Sequence changes in a nanobody designed against arsenate reductase ArsC

The target was arsenate reductase ArsC from Methanoregula.

Target sequence: MKTVLFICSFNSVRSQIAEGLLNTRCPDRYRAFSAGVAPGGLSPHAVAVMDDVGIDISLQKSKKLTVFSTTRFDYIITMCDHVKLAAATSFPSGGTRVHRHFDTPSEVREDKTAILTDFRTLRDDIDAWLTKIFPDCPKQGT

Starting nanobody, numbered sequentially rather than by an antibody scheme: DVQLQASGGGSVQAGGSLRLSCVASQNISRFDLVGWYRQVPGSQRERVALIYDGRPRYAGSVEGRFTISRDNAKNSIYLQMNNLKPEDSAVYYCRAWNFGSYWGQGTQVTVSS

Folding the sequences together gives this model.
Amino acid sequence: MKTVLFICSFNSVRSQIAEGLLNTRCPDRYRAFSAGVAPGGLSPHAVAVMDDVGIDISLQKSKKLTVFSTTRFDYIITMCDHVKLAAATSFPSGGTRVHRHFDTPSEVREDKTAILTDFRTLRDDIDAWLTKIFPDCPKQGT
Amino acid sequence: DVQLQASGGGSVQAGGSLRLSCVASQNISRFDLVGWYRQVPGSQRERVALIYDGRPRYAGSVEGRFTISRDNAKNSIYLQMNNLKPEDSAVYYCRAWNFGSYWGQGTQVTVSS
Repeated sequence: MKTVLFICSFNSVRSQIAEGLLNTRCPDRYRAFSAGVAPGGLSPHAVAVMDDVGIDISLQKSKKLTVFSTTRFDYIITMCDHVKLAAATSFPSGGTRVHRHFDTPSEVREDKTAILTDFRTLRDDIDAWLTKIFPDCPKQGT
Repeated sequence: DVQLQASGGGSVQAGGSLRLSCVASQNISRFDLVGWYRQVPGSQRERVALIYDGRPRYAGSVEGRFTISRDNAKNSIYLQMNNLKPEDSAVYYCRAWNFGSYWGQGTQVTVSS
């Protein structure tokens, strides 16, 4: 079992979606966690789009990197550019480093259908990216 | 900040019905998600149902039997539970959230066969 830490700024959207996808896709091979530099709470829009694909992330927690200060990870994965230094500082030695910047969609829009569409696109982009990083994981069926 | 009060639990025989209510101390229209969860002692809490943007969603074990609704004018969230089974016995919690999350105190549902 390999351990994976996903890091983004707020641990509200990107890293939470990635945690949910990997833990559902490959629970026997990988154990995913997530954290942020400045936790902002779990996004309700992220919960909604993950529920659309049968994954309940609603009990996942938004949390600071320091909760893992004594934990070693096989993978340290940064999902936005400005957290790379904080991740390197918090986990100076250890596992494989992977980085890909994702923009988080705006949550201030004319309607929630537009918000959901943007969050679905982000979810699907993260899912495709995880397939490239973890090719030994089968894709989640419907 | 926001207080949620859940009620409507009780004891019923299998096949019976209960209606859970959850009243908020403040306007719940600001919350993008509302939901009901349940917990059996010694287990983790599990999601039963939620509403996002007026669209209800259910755990597979309760779909077709339970109906979640919200009434923003009454600051209330409801769970209509029909055709109850012994495995539905649990403490039921309401939840409302928009990044910050608020939980109600639980209401016990006991279903005897």

Every structure and binding outcome here was computed, and none was measured.

The first trial made the change R95Y in the nanobody's CDR3, and predicted affinity was far lower than for the starting design. Arg95 had formed a hydrogen bond to the backbone of target Ser58, and with tyrosine there, the binder could not be placed reliably. A rigid aromatic side chain was probably a poor substitute for a long, flexible, positively charged donor. The starting design remained the current lead.

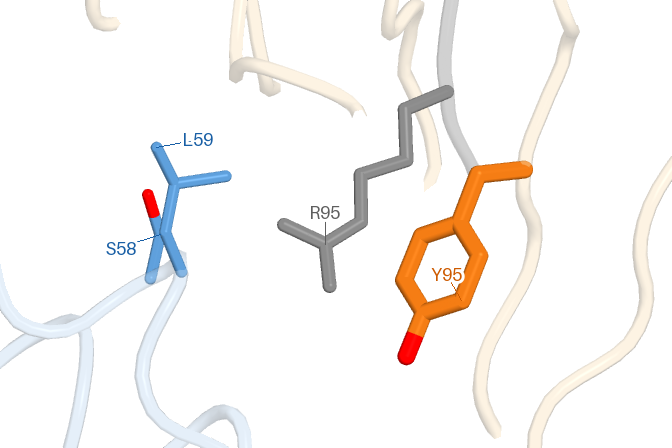
R95Y is shown with the old side chain in gray, the new one in orange, and target Ser58 and Leu59 in blue. Each close-up shows one of several predicted models, with close polar atoms joined by dashes; the text goes by what most predictions agree on, which may be fewer bonds.

Trial 2, D53E+F99L, was expected to reduce affinity. In CDR2, Glu53 kept the contact Asp53 had made with target Lys112 and added a salt bridge to it. In CDR3, Phe99 had lain against target Gly41 through Pro44 and Glu107, whereas Leu99 reached only Ser43, although binder Trp97 picked up Pro44. Losing the ring may have outweighed the new charge pair, but neither change was tested alone.

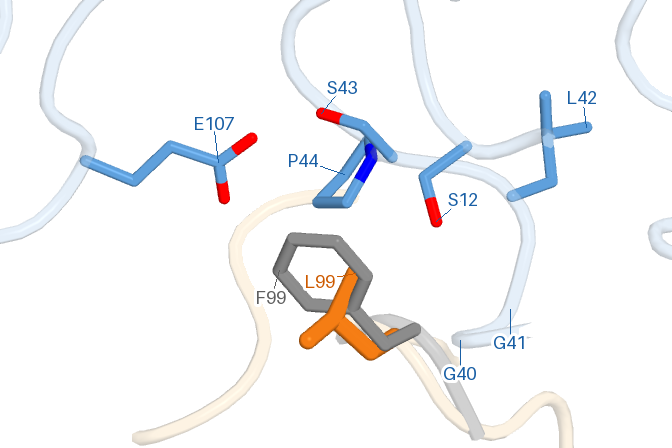
F99L is shown beside target Ser12, Gly40 through Pro44, and Glu107.

With R95Q in trial 3, predicted affinity fell far below that of the current lead. The arginine that bonded to the backbone of target Ser58 was gone, and no dependable binding arrangement emerged. Glutamine can donate hydrogen bonds, but it is shorter and neutral, so reach or charge seemed to matter too.

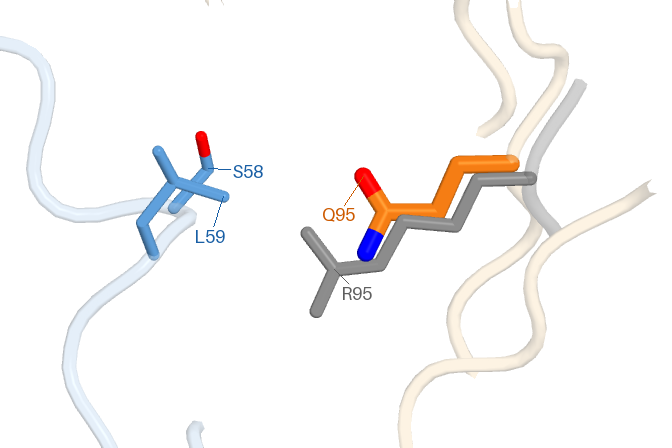
R95Q is shown near target Ser58 and Leu59.

Trial 4 combined L33R+F99S and gave much lower predicted affinity. Leu33, in CDR1, had rested against target Pro44 and Val47, while Phe99 had covered the adjoining target loop and Glu107. The new complex was too uncertain for its contacts to be read. A charge against that nonpolar patch was a plausible cause, but this trial could not separate it from the loss of the ring.

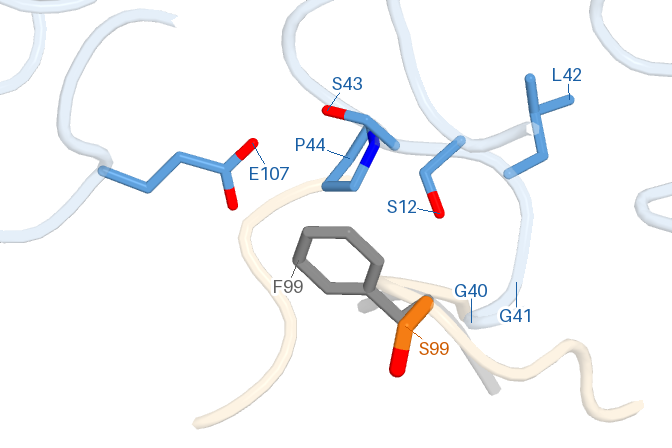
F99S is shown with the variant laid onto the earlier design's pose, beside target Ser12, Gly40 through Pro44, and Glu107.

In trial 5, the CDR2 change L50H was expected to enhance affinity. Leu50 had only grazed target Val47, whereas His50 formed a hydrogen bond to target Asp51. Nearby, the binder's framework Arg47 gained a salt bridge to target Asp56. Binder Arg57 gained a hydrogen bond to the backbone of target Asp51, giving up its salt bridge to that residue and its bond to the backbone of target Ala48. A polar side chain apparently suited this acidic surface better than a little-used leucine, and the variant became the current lead.

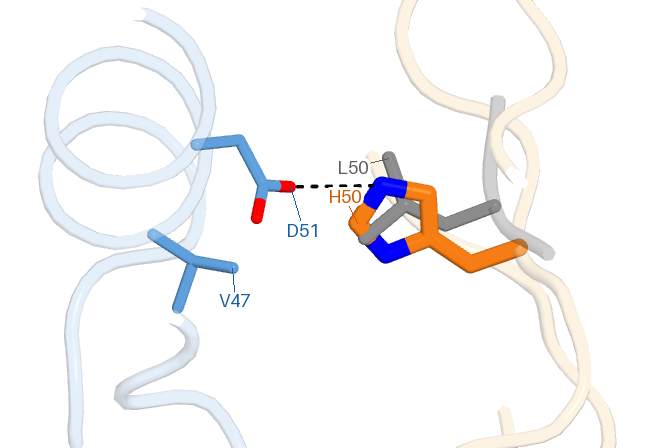
L50H is shown with target Val47 and Asp51.

Trial 6 put R95S on that new background, and predicted affinity dropped sharply. Ser95 made no lasting contact with the target, presumably being too short to reach the Ser58 backbone as arginine had. Binder His50 still touched target Asp51 but lost its hydrogen bond, and binder Trp97 lost contact with target Val47. Gains elsewhere, including a restored salt bridge from binder Arg57 to target Asp51, did not compensate.

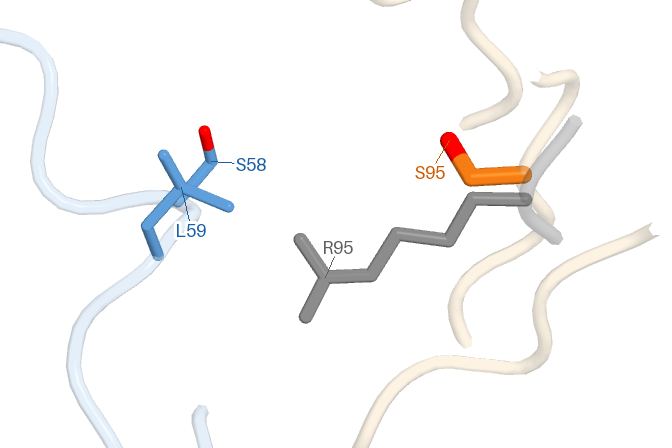
R95S is shown next to target Ser58 and Leu59.

L33E, in trial 7, was expected to reduce affinity greatly. Leucine had sat against target Pro44 and Val47, and the glutamate variant gave no trustworthy placement. Those nonpolar side chains offer a carboxylate nothing to replace the water it would shed, which may explain the result. The outcome also fitted the idea that a charge at position 33 had hurt in trial 4.

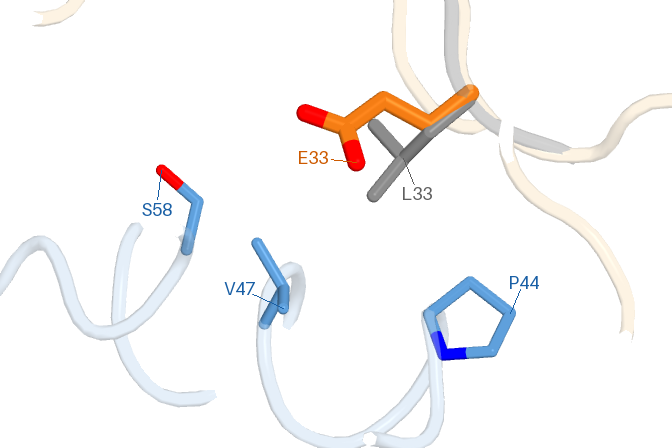
L33E is shown with the variant laid onto the earlier design's pose, near target Pro44, Val47 and Ser58.

Trial 8 tested L33P, which left predicted affinity about the same. Pro33 kept the contact with target Pro44 but not the one with Val47. Binder Asp32 also lost its contact with target Pro44, and binder Trp97 came away from target Val47 and Ser58. The contacts did not explain why these losses cost so little, though staying nonpolar may have mattered more than filling the space. The current lead kept Leu33.

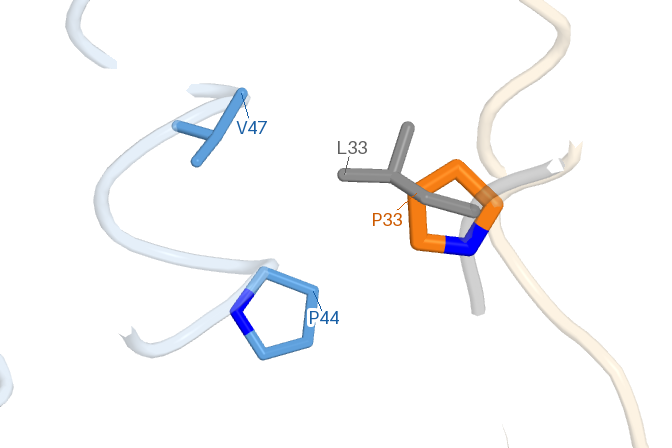
L33P is shown against target Pro44 and Val47.

F99S was tried alone in trial 9, and predicted affinity was essentially unchanged. In the current lead, Phe99 contacted target Ser43 and Glu107, a smaller footprint than it had at the start, while Ser99 merely brushed target Gly40, Gly41 and Leu42. The ring therefore seemed to contribute little here. That pointed toward L33R as the main problem in trial 4, although the backgrounds differed. The serine was not carried forward.

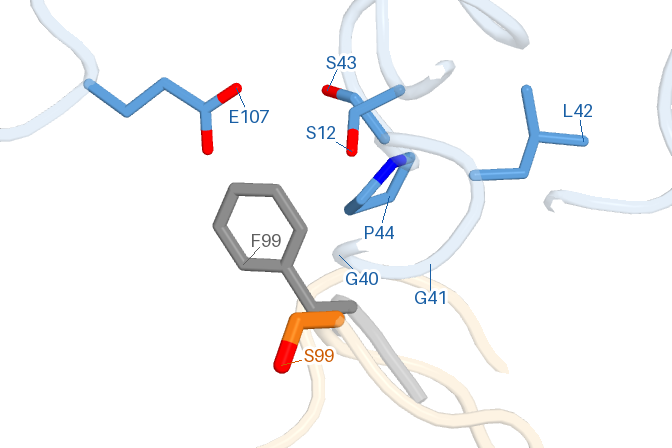
F99S is shown alongside target Ser12, Gly40 through Pro44, and Glu107.

For L33F+R55N, in trial 10, predicted affinity was lower. Phe33 kept leucine's contacts with target Pro44 and Val47 and extended to Ala48. In CDR2, Arg55 had only skimmed target Asp52 and Leu116, and Asn55 made no consistent contact, while binder Asp53 gained a salt bridge to target Lys112. These contacts did not account for the decline. Extra bulk at 33 or the loss of a positive charge near target Asp52 could have been responsible.

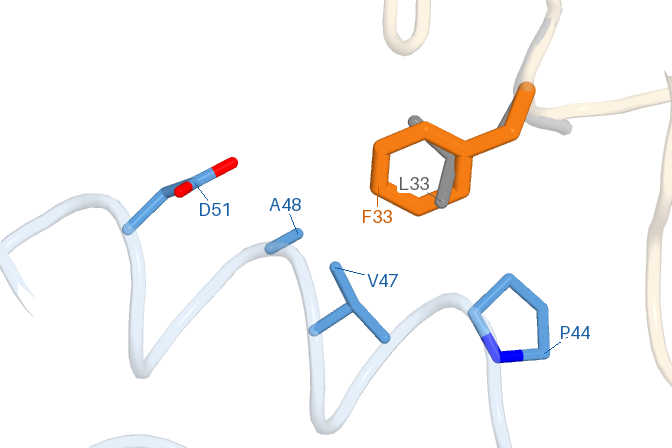
L33F is shown with target Pro44, Val47, Ala48 and Asp51.

Trial 11 introduced Y52G in CDR2, a change expected to reduce affinity by a large margin. Tyr52 had hydrogen bonded to target His45 and leaned on Ala48 and Leu116, linking helical segments far apart in the target's sequence. Glycine held no stable contact. Removing the side chain probably cost both the polar interaction and the buried surface, and may also have loosened the loop.

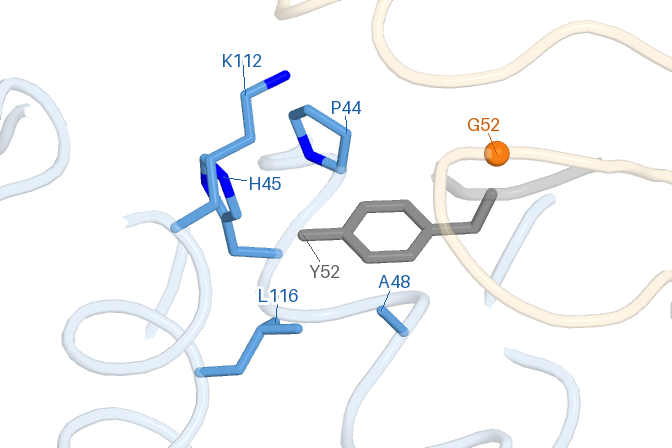
Y52G is shown among target Pro44, His45, Ala48, Lys112 and Leu116.

Trial 12 paired H50K+F99Y, and predicted affinity was higher. Where His50 had hydrogen bonded to target Asp51, Lys50 formed salt bridges with Asp51 and Asp56 and lay against target Val47 and Ser58. Tyr99 kept phenylalanine's contacts with target Ser43 and Glu107, added hydrogen bonds to both, and spread over target Ser12, Gly40 through Leu42, and Pro44. Binder Tyr52 also gained contact with target Pro44, while target Asp51 lost its salt bridge to binder Arg47 and its backbone bond to binder Arg57.

Both changes made chemical sense, since a flexible cation can sit between carboxylates and a hydroxyl lets a ring engage polar neighbors. Neither was isolated, so the credit belonged to the pair, and both passed into the current lead.

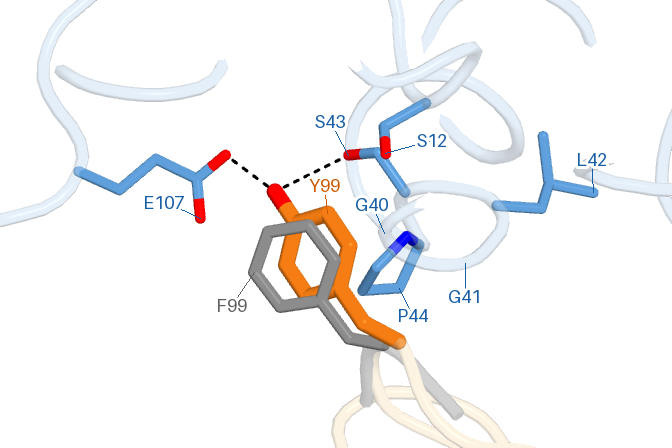
F99Y is shown against target Ser12, Gly40 through Pro44, and Glu107.

Y52V followed in trial 13, with far lower predicted affinity. Tyr52 had been touching target Pro44, His45, Ala48 and Leu116, with its hydrogen bond to His45 intact, and the valine variant could not be positioned with any certainty. Together with the glycine result, this suggested that a small hydrophobic group could not replace tyrosine's reach, flat ring and hydroxyl.

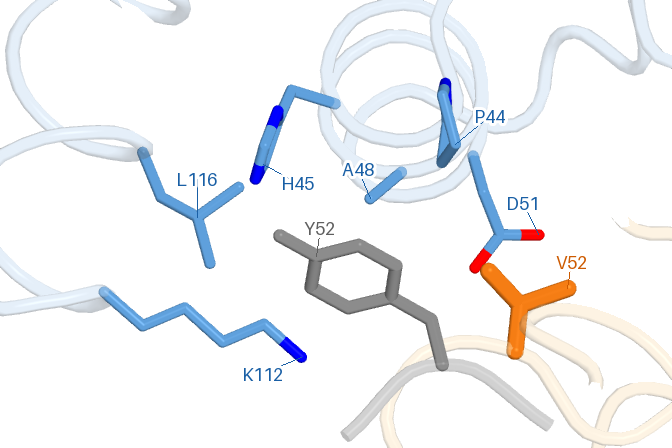
Y52V is shown with target Pro44, His45, Ala48, Asp51, Lys112 and Leu116.

In trial 14, R95K was expected to reduce affinity. Like arginine, Lys95 hydrogen bonded to the backbone of target Ser58, so the contacts alone did not explain the loss. The penalty was milder than those for tyrosine, glutamine or serine on earlier backgrounds. A long, positive side chain seemed to do part of the job, with arginine's broad guanidinium group perhaps offering better geometry.

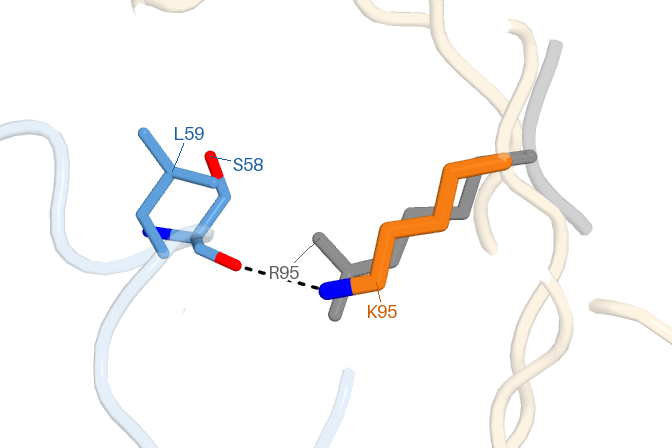
R95K is shown beside target Ser58 and Leu59.

Trial 15 made the CDR3 change W97M, and predicted affinity rose above that of the current lead. Trp97 had rested on target Ser58, whereas Met97 settled against target Leu42. Binder Leu33 lost contact with target Pro44, and binder Lys50 no longer touched target Val47 or Ser58, though it kept its salt bridges. Flexible methionine may have fitted the nonpolar leucine better than the bulky indole fitted its surroundings. This variant became the current lead.

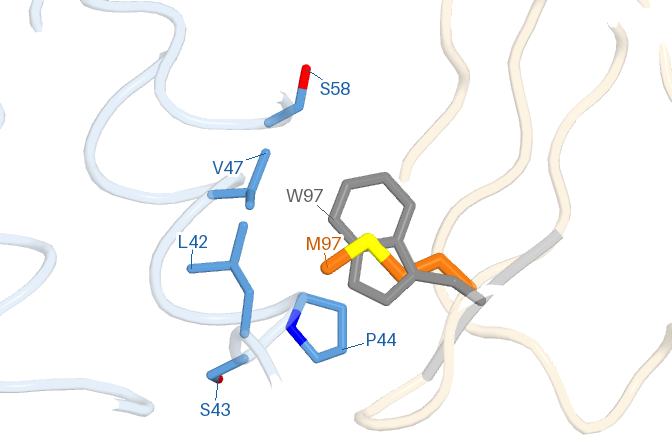
W97M is shown with target Leu42, Ser43, Pro44, Val47 and Ser58.

N98V, the neighboring CDR3 change in trial 16, gave lower predicted affinity. Asparagine and valine both made only glancing contact with target Leu42 and Pro44. Binder Met97 gained contact with target Pro44, and the backbone of binder Gly100 formed a hydrogen bond with that of target Leu42, so the contacts offered no clear reason for the decline. Valine's narrower backbone preferences may have suited the loop poorly. Asn98 was retained.

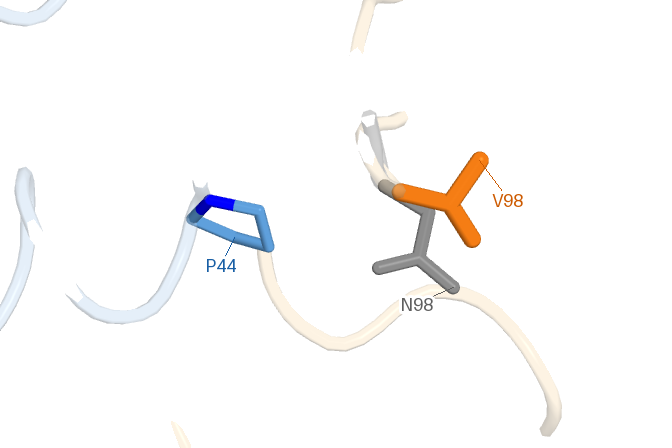
N98V is shown near target Pro44.

The best design overall came from trial 15. It carried L50K+W97M+F99Y relative to the starting nanobody, its predicted affinity was far higher, and its interface was modelled with confidence.

Final sequence: DVQLQASGGGSVQAGGSLRLSCVASQNISRFDLVGWYRQVPGSQRERVAKIYDGRPRYAGSVEGRFTISRDNAKNSIYLQMNNLKPEDSAVYYCRAMNYGSYWGQGTQVTVSS

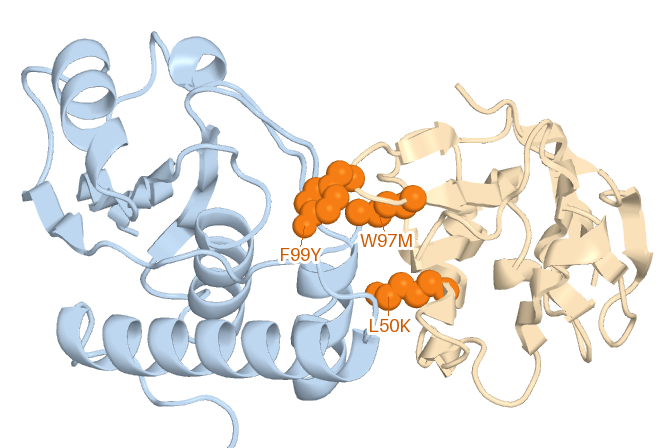
The whole final complex is shown with the target in pale blue, the binder in pale orange, and the side chains of L50K+W97M+F99Y as orange spheres.

Taken together, the predictions favored keeping binder Arg95, which bonded to the backbone of target Ser58, and binder Tyr52, which bonded to target His45 and covered the helical surface around Ala48 and Leu116. They also favored positive side chains facing the target's acidic Asp51, Asp52 and Asp56, supplied by binder Arg47, Lys50 and Arg57. Along the neighboring target loop, they preferred flexible, nonpolar Met97 against target Leu42 and, in combination with Lys50, Tyr99 hydrogen bonding to target Ser43 and Glu107. Binder Asp32 paired with target Lys112, and framework Tyr37 and Trp103 rested on target Leu59, but those positions were never varied.

The predictions argued against replacing binder Arg95, even with lysine, against shrinking Tyr52, and against valine at 98. At binder position 33, facing target Pro44 and Val47, they favored a modest nonpolar side chain such as leucine or proline, and charge was the thing to avoid.